# Mutating a nanobody against a sigma 70 region 4 domain protein

The target was a bacterial RNA polymerase sigma factor 70 region 4 type 2 domain-containing protein, possibly just one domain of it: MAVDDINHLDELVRLEVLRLRRTTANQAETIIELSDAGFSAGRIAELLGTTPATVRNALVRAKKNRGGD

The starting nanobody (VHH), numbered sequentially rather than by an antibody scheme, was: QVQLVESGGGSVQAGGSLRLSCAASGYTYRFQPMAWFRQAPGKGDERVAVILRAFGTTNYADSVKGRFTISQDNAKNTVYLQMNSLKPEDTALYYCASIELLAGGRYKANWGQGTQVTVSS

Here is the predicted structure of the unmutated complex.
């Protein structure tokens, strides 16, 4: 797959993430949605302009809040 | 581990229509682009159509705009390519891909085996 194809697909995904952010209340909810969508913590951090640690911490909190069951 | 299986290929006269299907089995993610590519004799691979499944955003190669439509059925984990007004130059092996974009510009792609489309004049 050509480099231009990868760059184009990345741009489209970034636009979709912007649309997602408009439907969530905060960054933690956006992180949860992206994690449920299958993105890695590193990719989520890149897309949202934050750190993998911030992403992982948000996901840990989400599991506790859902009762951890 | 994702498996992609294309179907719907065949032979058709110019001006005809075909509908391709790409059924995914295994775990797939809503935000991974799904795409149709084609490989014609004597040409490199061409990205034909893309769908981003979360909001249904689509993008097409100039060569197929207005003739081809990509769509999805999320309940069946399947994407489709409706091909109308087919031309001999659309003759190719059509294959689908699920693309996982990773940090740092890296990616992983899962490819189907492809389905042949032959358009005779």
């Amino acid at each position: 797959m050509a480099v231009d194809d990868i760059n184009h697909l990345d741009e489209l995904v970034r636009l979709e993430v912007l649309r997602l952010r408009r439907t969530t209340a905060n960054q933690a909810e956006t992180i949860i949605e992206l994690s449920d969508a299958g993105f890695s913590a590193g990719r989520i951090a890149e897309l949202l302009g934050t750190t993998p640690a911030t992403v992982r911490n948000a996901l840990v909190r989400a599991k506790k809040n859902r009762g951890g069951d | 581990q994702v498996q992609l299986v294309e179907s719907g290929g065949g032979s058709v006269q110019a001006g005809g229509s075909l509908r391709l299907s790409c059924a995914a089995s295994g775990y797939t993610y809503r935000f991974q682009p799904m795409a149709w590519f084609r490989q014609a004799p004597g040409k490199g691979d061409e990205r034909v159509a893309v769908i981003l499944r979360a909001f249904g955003t689509t993008n097409y190669a100039d060569s197929v705009k207005g003739r081809f439509t990509i769509s999805q059925d999320n309940a069946k984990n399947t994407v489709y390519l409706q091909m109308n007004s087919l031309k001999p130059e659309d003759t190719a092996l059509y294959y689908c891909a699920s693309i996982e974009l990773l940090a740092g510009g890296r990616y992983k792609a899962n490819w189907g085996q492809g389905t042949q489309v032959t358009v005779s004049s």

The site was mostly helical. Target residues M1, I6, L9, L12 and V13 formed a nonpolar stretch bordered by D5, H8, D10 and E16, with A37, G38, F39, R43 and E46 further along the chain. All structures and binding effects described here were computed, and none was measured. Each variant was made from the best design so far, called the reference, and compared with it.

## The CDR2 and CDR3 contacts

L52K reduced predicted binding. In CDR2, L52 had rested against target L12, V13 and E16, whereas the lysine variant could not be placed reliably. Lysine might seem a natural partner for E16, but the cost of putting a charge against two nonpolar side chains probably outweighed any attraction.

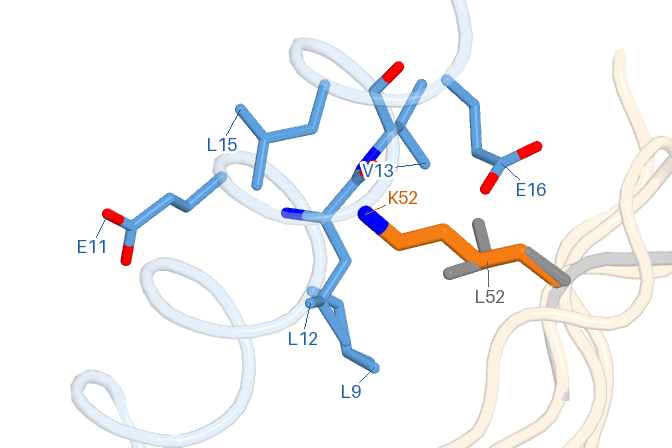
L52K near target L12, V13 and E16, with the old side chain in gray, the new one in orange and target residues in blue. In every panel, a dashed line is a polar contact in that particular model; the text counts only contacts that most of the models share.

With G104A, predicted binding was essentially unchanged, so glycine stayed. This CDR3 position hydrogen-bonded to target E46 through its backbone, which alanine could do as well. Elsewhere, binder F55 lost contact with target L20 at no evident cost.

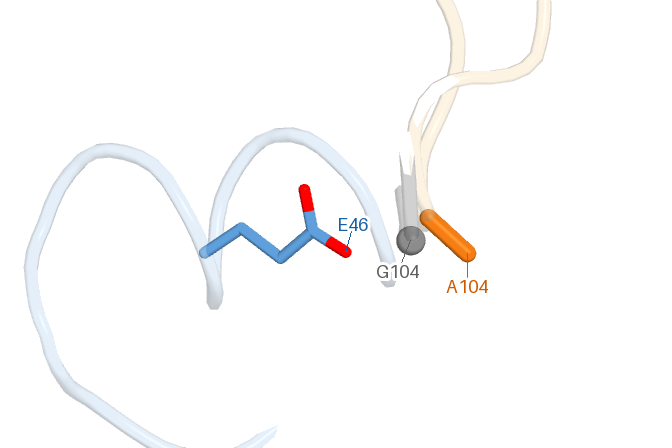
G104A beside target E46.

L101W also left predicted binding about the same and was not kept. The CDR3 leucine had touched target L9, D10 and V13, with a backbone hydrogen bond to R43. Tryptophan lost that bond and V13 but lay against I6, L9, D10 and R43, while binder Y107 lost target M1. The gains and losses may have cancelled.

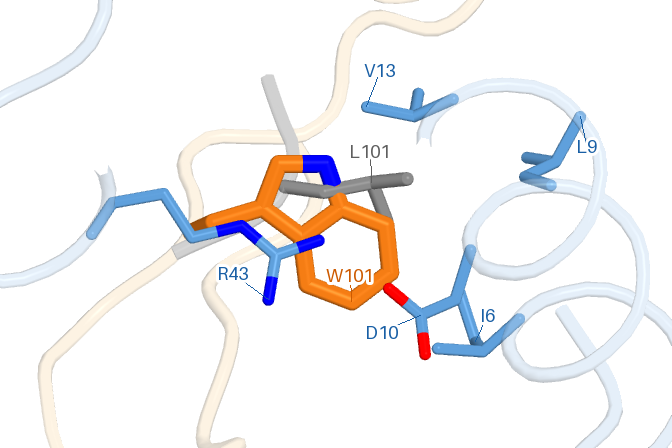
L101W among target I6, L9, D10, V13 and R43.

A54H improved predicted binding and became the reference. The CDR2 alanine had only grazed target E16, and histidine grazed both E16 and L20. Such light contacts did not explain the gain.

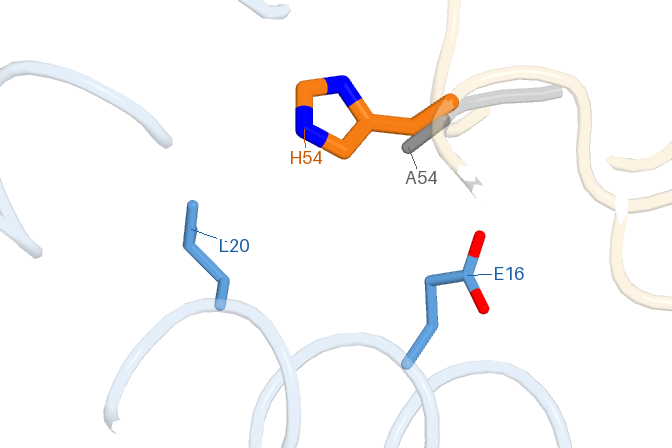
A54H near target E16 and L20.

Next door, F55L reduced predicted binding. Leucine preserved the backbone hydrogen bond to target E16 and the packing against E16 and R19, but no longer reached L20. Since G104A had lost the L20 contact harmlessly, the broader surface of the aromatic ring may have mattered more than that one partner.

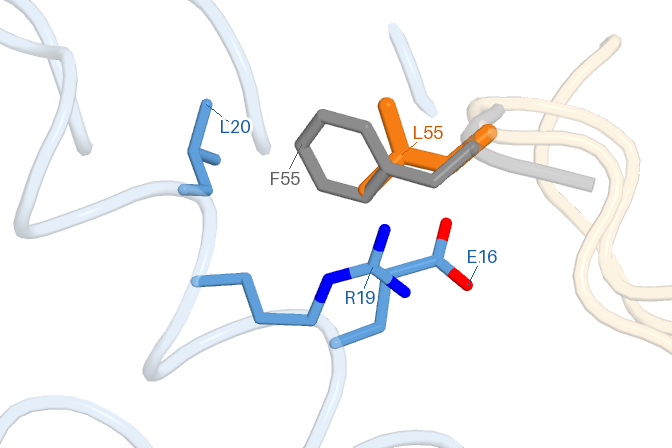
F55L with target E16, R19 and L20.

## CDR1 and the contacts along the N-terminal helix

Predicted binding was greatly reduced by Y29M+I99T+Y107F, and no dependable complex emerged. In the reference, Y29 of CDR1 had lain on target A37 and G38. In CDR3, I99 had covered target M1 and L9, and Y107 had covered target M1 and I6. A smaller, polar threonine on that nonpolar patch was a plausible cause, but the three effects could not be separated.

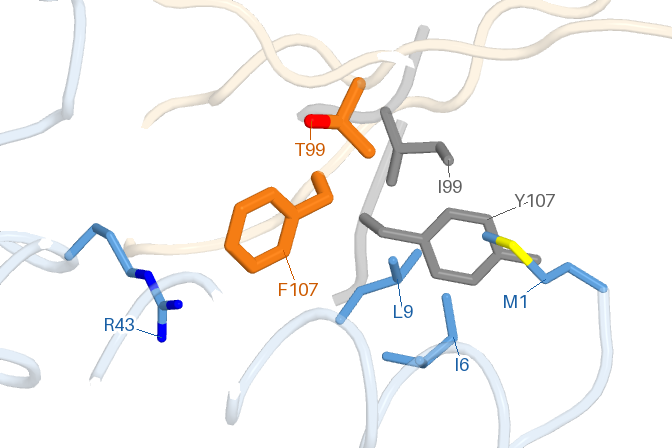
Y107F and I99T near target M1, I6, L9 and R43.

Q32E+L101I+R106S improved predicted binding, and all three mutations were carried forward. Binder positions 32 and 106 had no consistent target contact before or after. I101 retained target L9 and D10, gave up V13, and added packing and a backbone hydrogen bond to R43. Binder P33 and A103 also gained contacts with target L9 and G42, respectively. Either a reseated CDR3 or the altered charge could have helped.

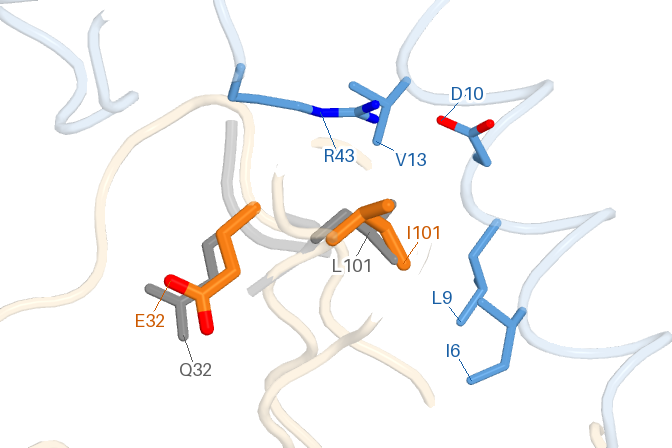
L101I and Q32E with target L9, D10, V13 and R43.

L52Y sharply reduced predicted binding. Leucine's fit against target L12, V13 and E16 gave way to an uncertain placement of the nanobody. Tyrosine is uncharged, which suggested that bulk or polarity could also spoil this contact.

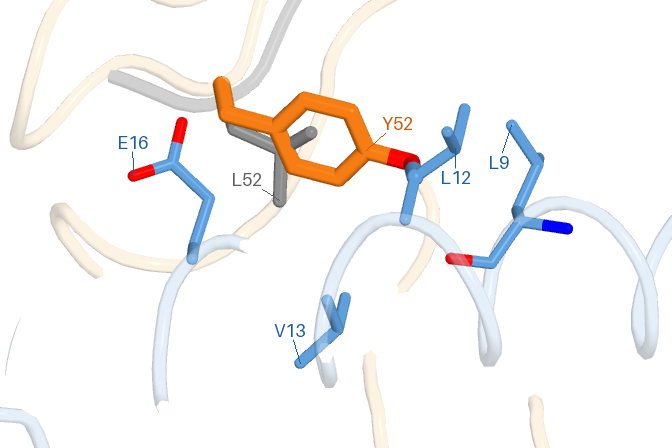
L52Y against target L9, L12, V13 and E16.

Y29S gave improved predicted binding and a new reference. Where the tyrosine had leaned on target A37 and G38, serine hydrogen-bonded to the backbone of A37. Alanine and glycine leave the main chain accessible, which may have suited a short polar side chain better than a large ring.

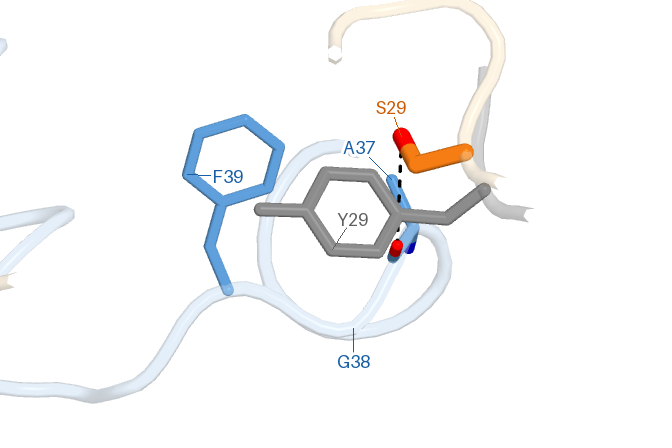
Y29S beside target A37, G38 and F39.

The pair F31L+L52Y greatly reduced predicted binding and yielded no trustworthy binding mode. F31 in CDR1 had spanned target E16, L20, A37 and F39, while binder L52 had sat on target L12, V13 and E16. Because L52Y had already done similar damage alone, this variant said little about F31L.

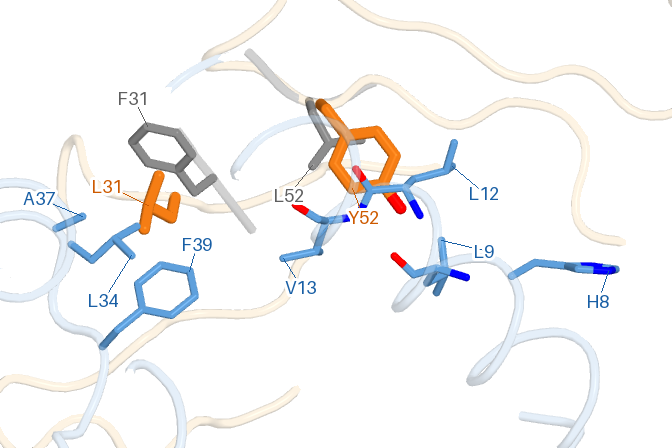
F31L and L52Y with target L12, V13, A37 and F39.

With I99N, predicted binding was strongly reduced. The nanobody shifted, and asparagine contacted target I6 and hydrogen-bonded to its backbone instead of covering M1 and L9. Binder E32 gained a salt bridge to target R43 but came close to the like-charged D10. Binder Y27 and S29 lost their hydrogen bonds to target A37, and binder F31 left target E16. The new polar contacts apparently could not replace the nonpolar packing and the orientation it supported.

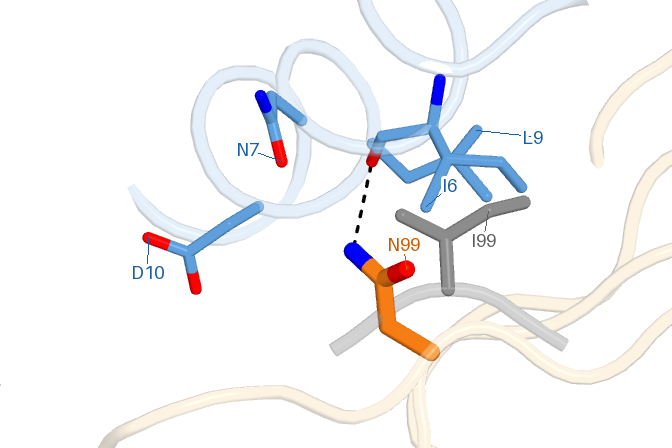
I99N near target I6, N7, L9 and D10.

R30K+F55V+Y107F likewise caused a large reduction in predicted binding, leaving the complex poorly defined. R30 had only brushed target E16. F55 had lain along target E16, R19, L20 and T23, and Y107 on target M1 and I6. Given the F55L result, the short valine was a reasonable suspect, although none of these mutations was tested alone.

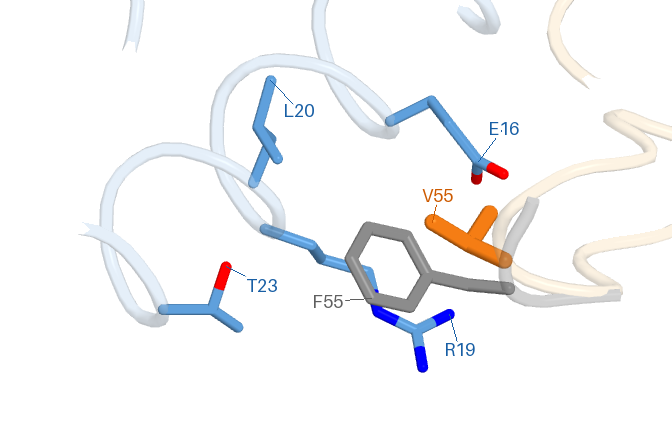
F55V with target E16, R19, L20 and T23.

I101R reduced predicted binding by a wide margin. Isoleucine had contacted target L9, D10 and R43, and with arginine no reliable arrangement was found. A salt bridge to D10 was conceivable, but the charge would also have sat near R43 and the nonpolar L9. That could explain why leucine, isoleucine and even tryptophan were accommodated while arginine was not.

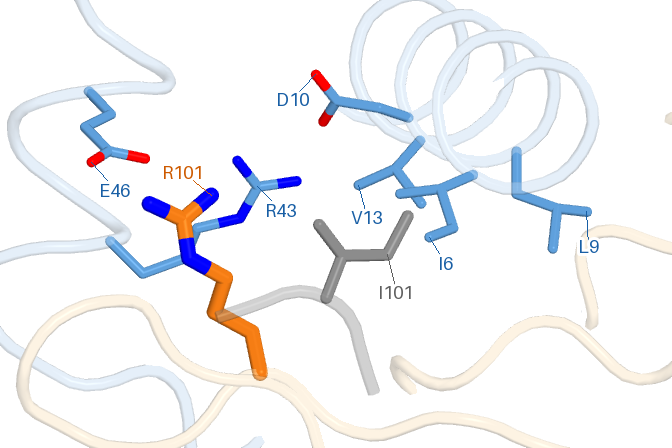
I101R among target L9, D10, R43 and E46.

## The target's A37 to F39 segment and the adjoining helix face

F31A improved predicted binding and was kept. The ring had reached target E16, L20, A37 and F39, whereas alanine sat against G38 and F39 and formed a backbone-to-backbone hydrogen bond with A37. Binder H54 gained packing and a hydrogen bond with target E33, and framework F37 met target D5. In exchange, binder Y27 lost its hydrogen bond to target A37, and binder P33 and V50 lost target V13 and L12, respectively. Removing the ring probably let the two main chains approach each other.

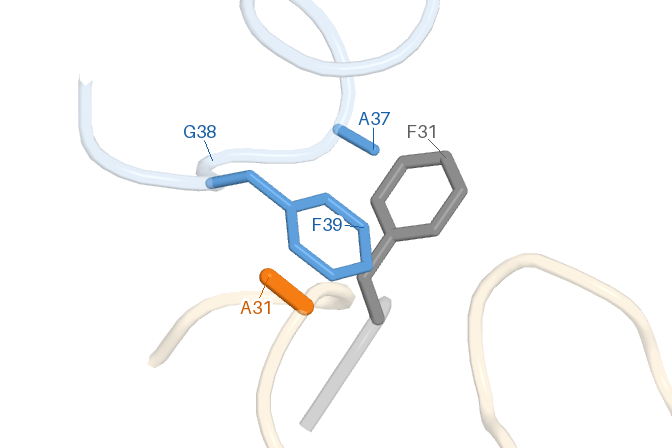
F31A beside target A37, G38 and F39.

Predicted binding improved again with I101L+Y107H, which became the reference. The restored leucine contacted target I6 and L9, where isoleucine had met L9, D10 and R43. Histidine preserved tyrosine's packing against target M1 and I6, though not its hydrogen bond to the M1 backbone. A better fit around I6 was one possible reason, but neither mutation could be credited separately.

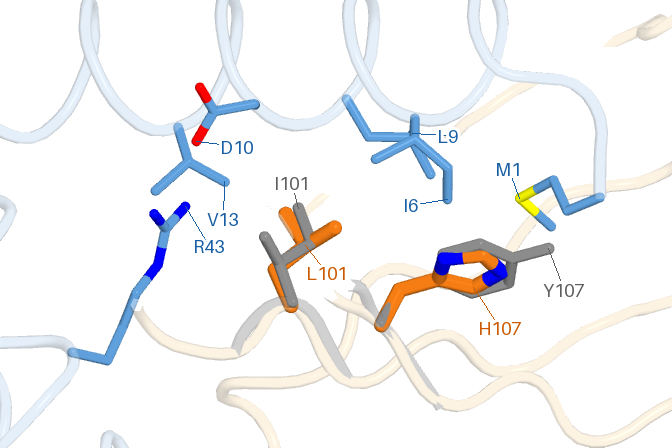
I101L and Y107H with target M1, I6, L9, D10 and R43.

L52H greatly reduced predicted binding. By then the leucine touched only target L12 and V13, and the histidine variant had no well-defined position on the target. Together with lysine and tyrosine, this suggested that the spot needed a compact aliphatic side chain.

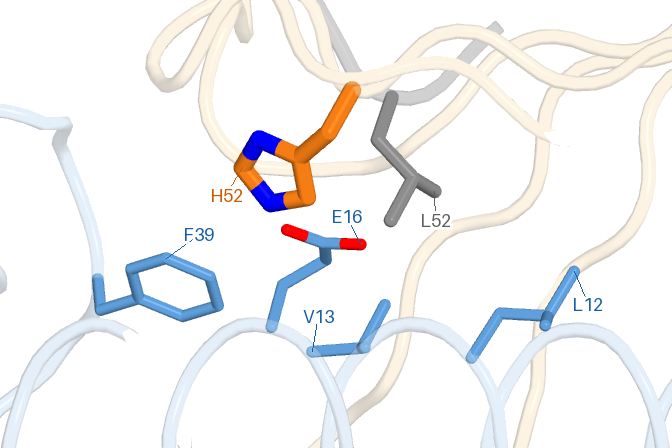
L52H near target L12, V13, E16 and F39.

For S29L+F55V, predicted binding was much reduced and the docking was uncertain. Leucine had no hydroxyl to replace serine's hydrogen bond to target A37, and valine offered less surface than F55 had laid against target E16 and F39. Either loss, or both, may have been responsible.

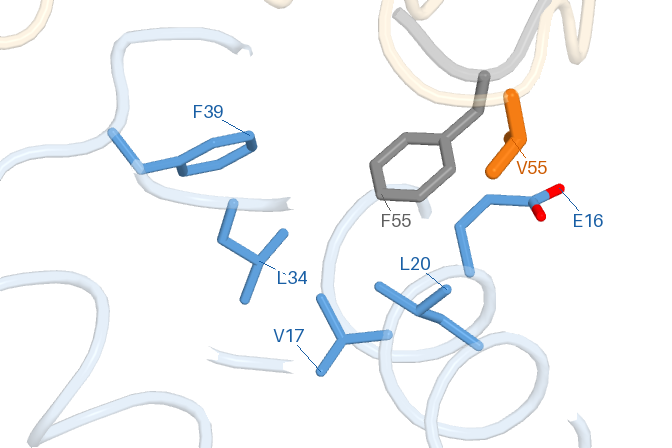
F55V with target E16, V17, L20, L34 and F39.

## The interface as a whole

The best design was the reference reached with I101L+Y107H, and its predicted binding was greatly improved over the start. It carried Y29S+F31A+Q32E+A54H+R106S+Y107H, with position 101 back at leucine: QVQLVESGGGSVQAGGSLRLSCAASGYTSRAEPMAWFRQAPGKGDERVAVILRHFGTTNYADSVKGRFTISQDNAKNTVYLQMNSLKPEDTALYYCASIELLAGGSHKANWGQGTQVTVSS

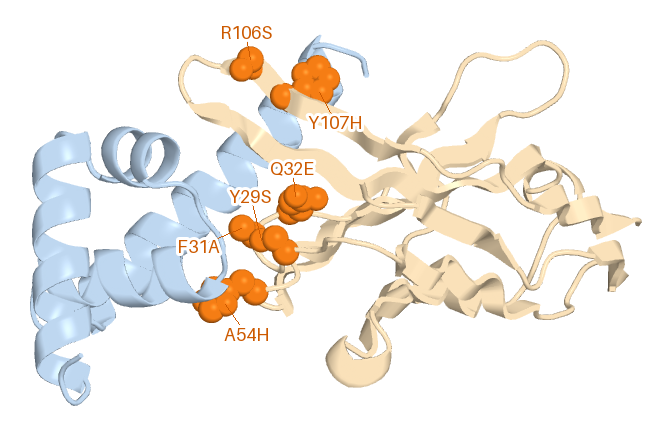
The final complex, with the target in pale blue, the binder in pale orange and side chains that differ from the start as orange spheres.

The predictions favored aliphatic side chains over the target's nonpolar stretch: binder L52 on target L12 and V13, binder I99 on target M1 and L9, and a hydrophobic residue at the more tolerant binder position 101. Rings at binder H107, F37 and W111 gathered around target M1. Along the edge, binder R47 formed a salt bridge with target D5, while binder N59, T57 and the G104 backbone hydrogen-bonded to target H8, E16 and E46, respectively. Of these edge positions, only 104 was varied.

Near target A37 to F39, the predictions favored small CDR1 residues, S29 and A31, that bonded to the target's backbone. In CDR2 they preferred histidine at 54, which ended up against target E33, and phenylalanine at 55, against target E16 and F39. They argued against charged or polar aromatic residues at binder position 52, polar residues at 99, arginine at 101 and smaller side chains at 55. A nearby acidic residue on the target was not enough reason to put a positive charge into a nonpolar contact.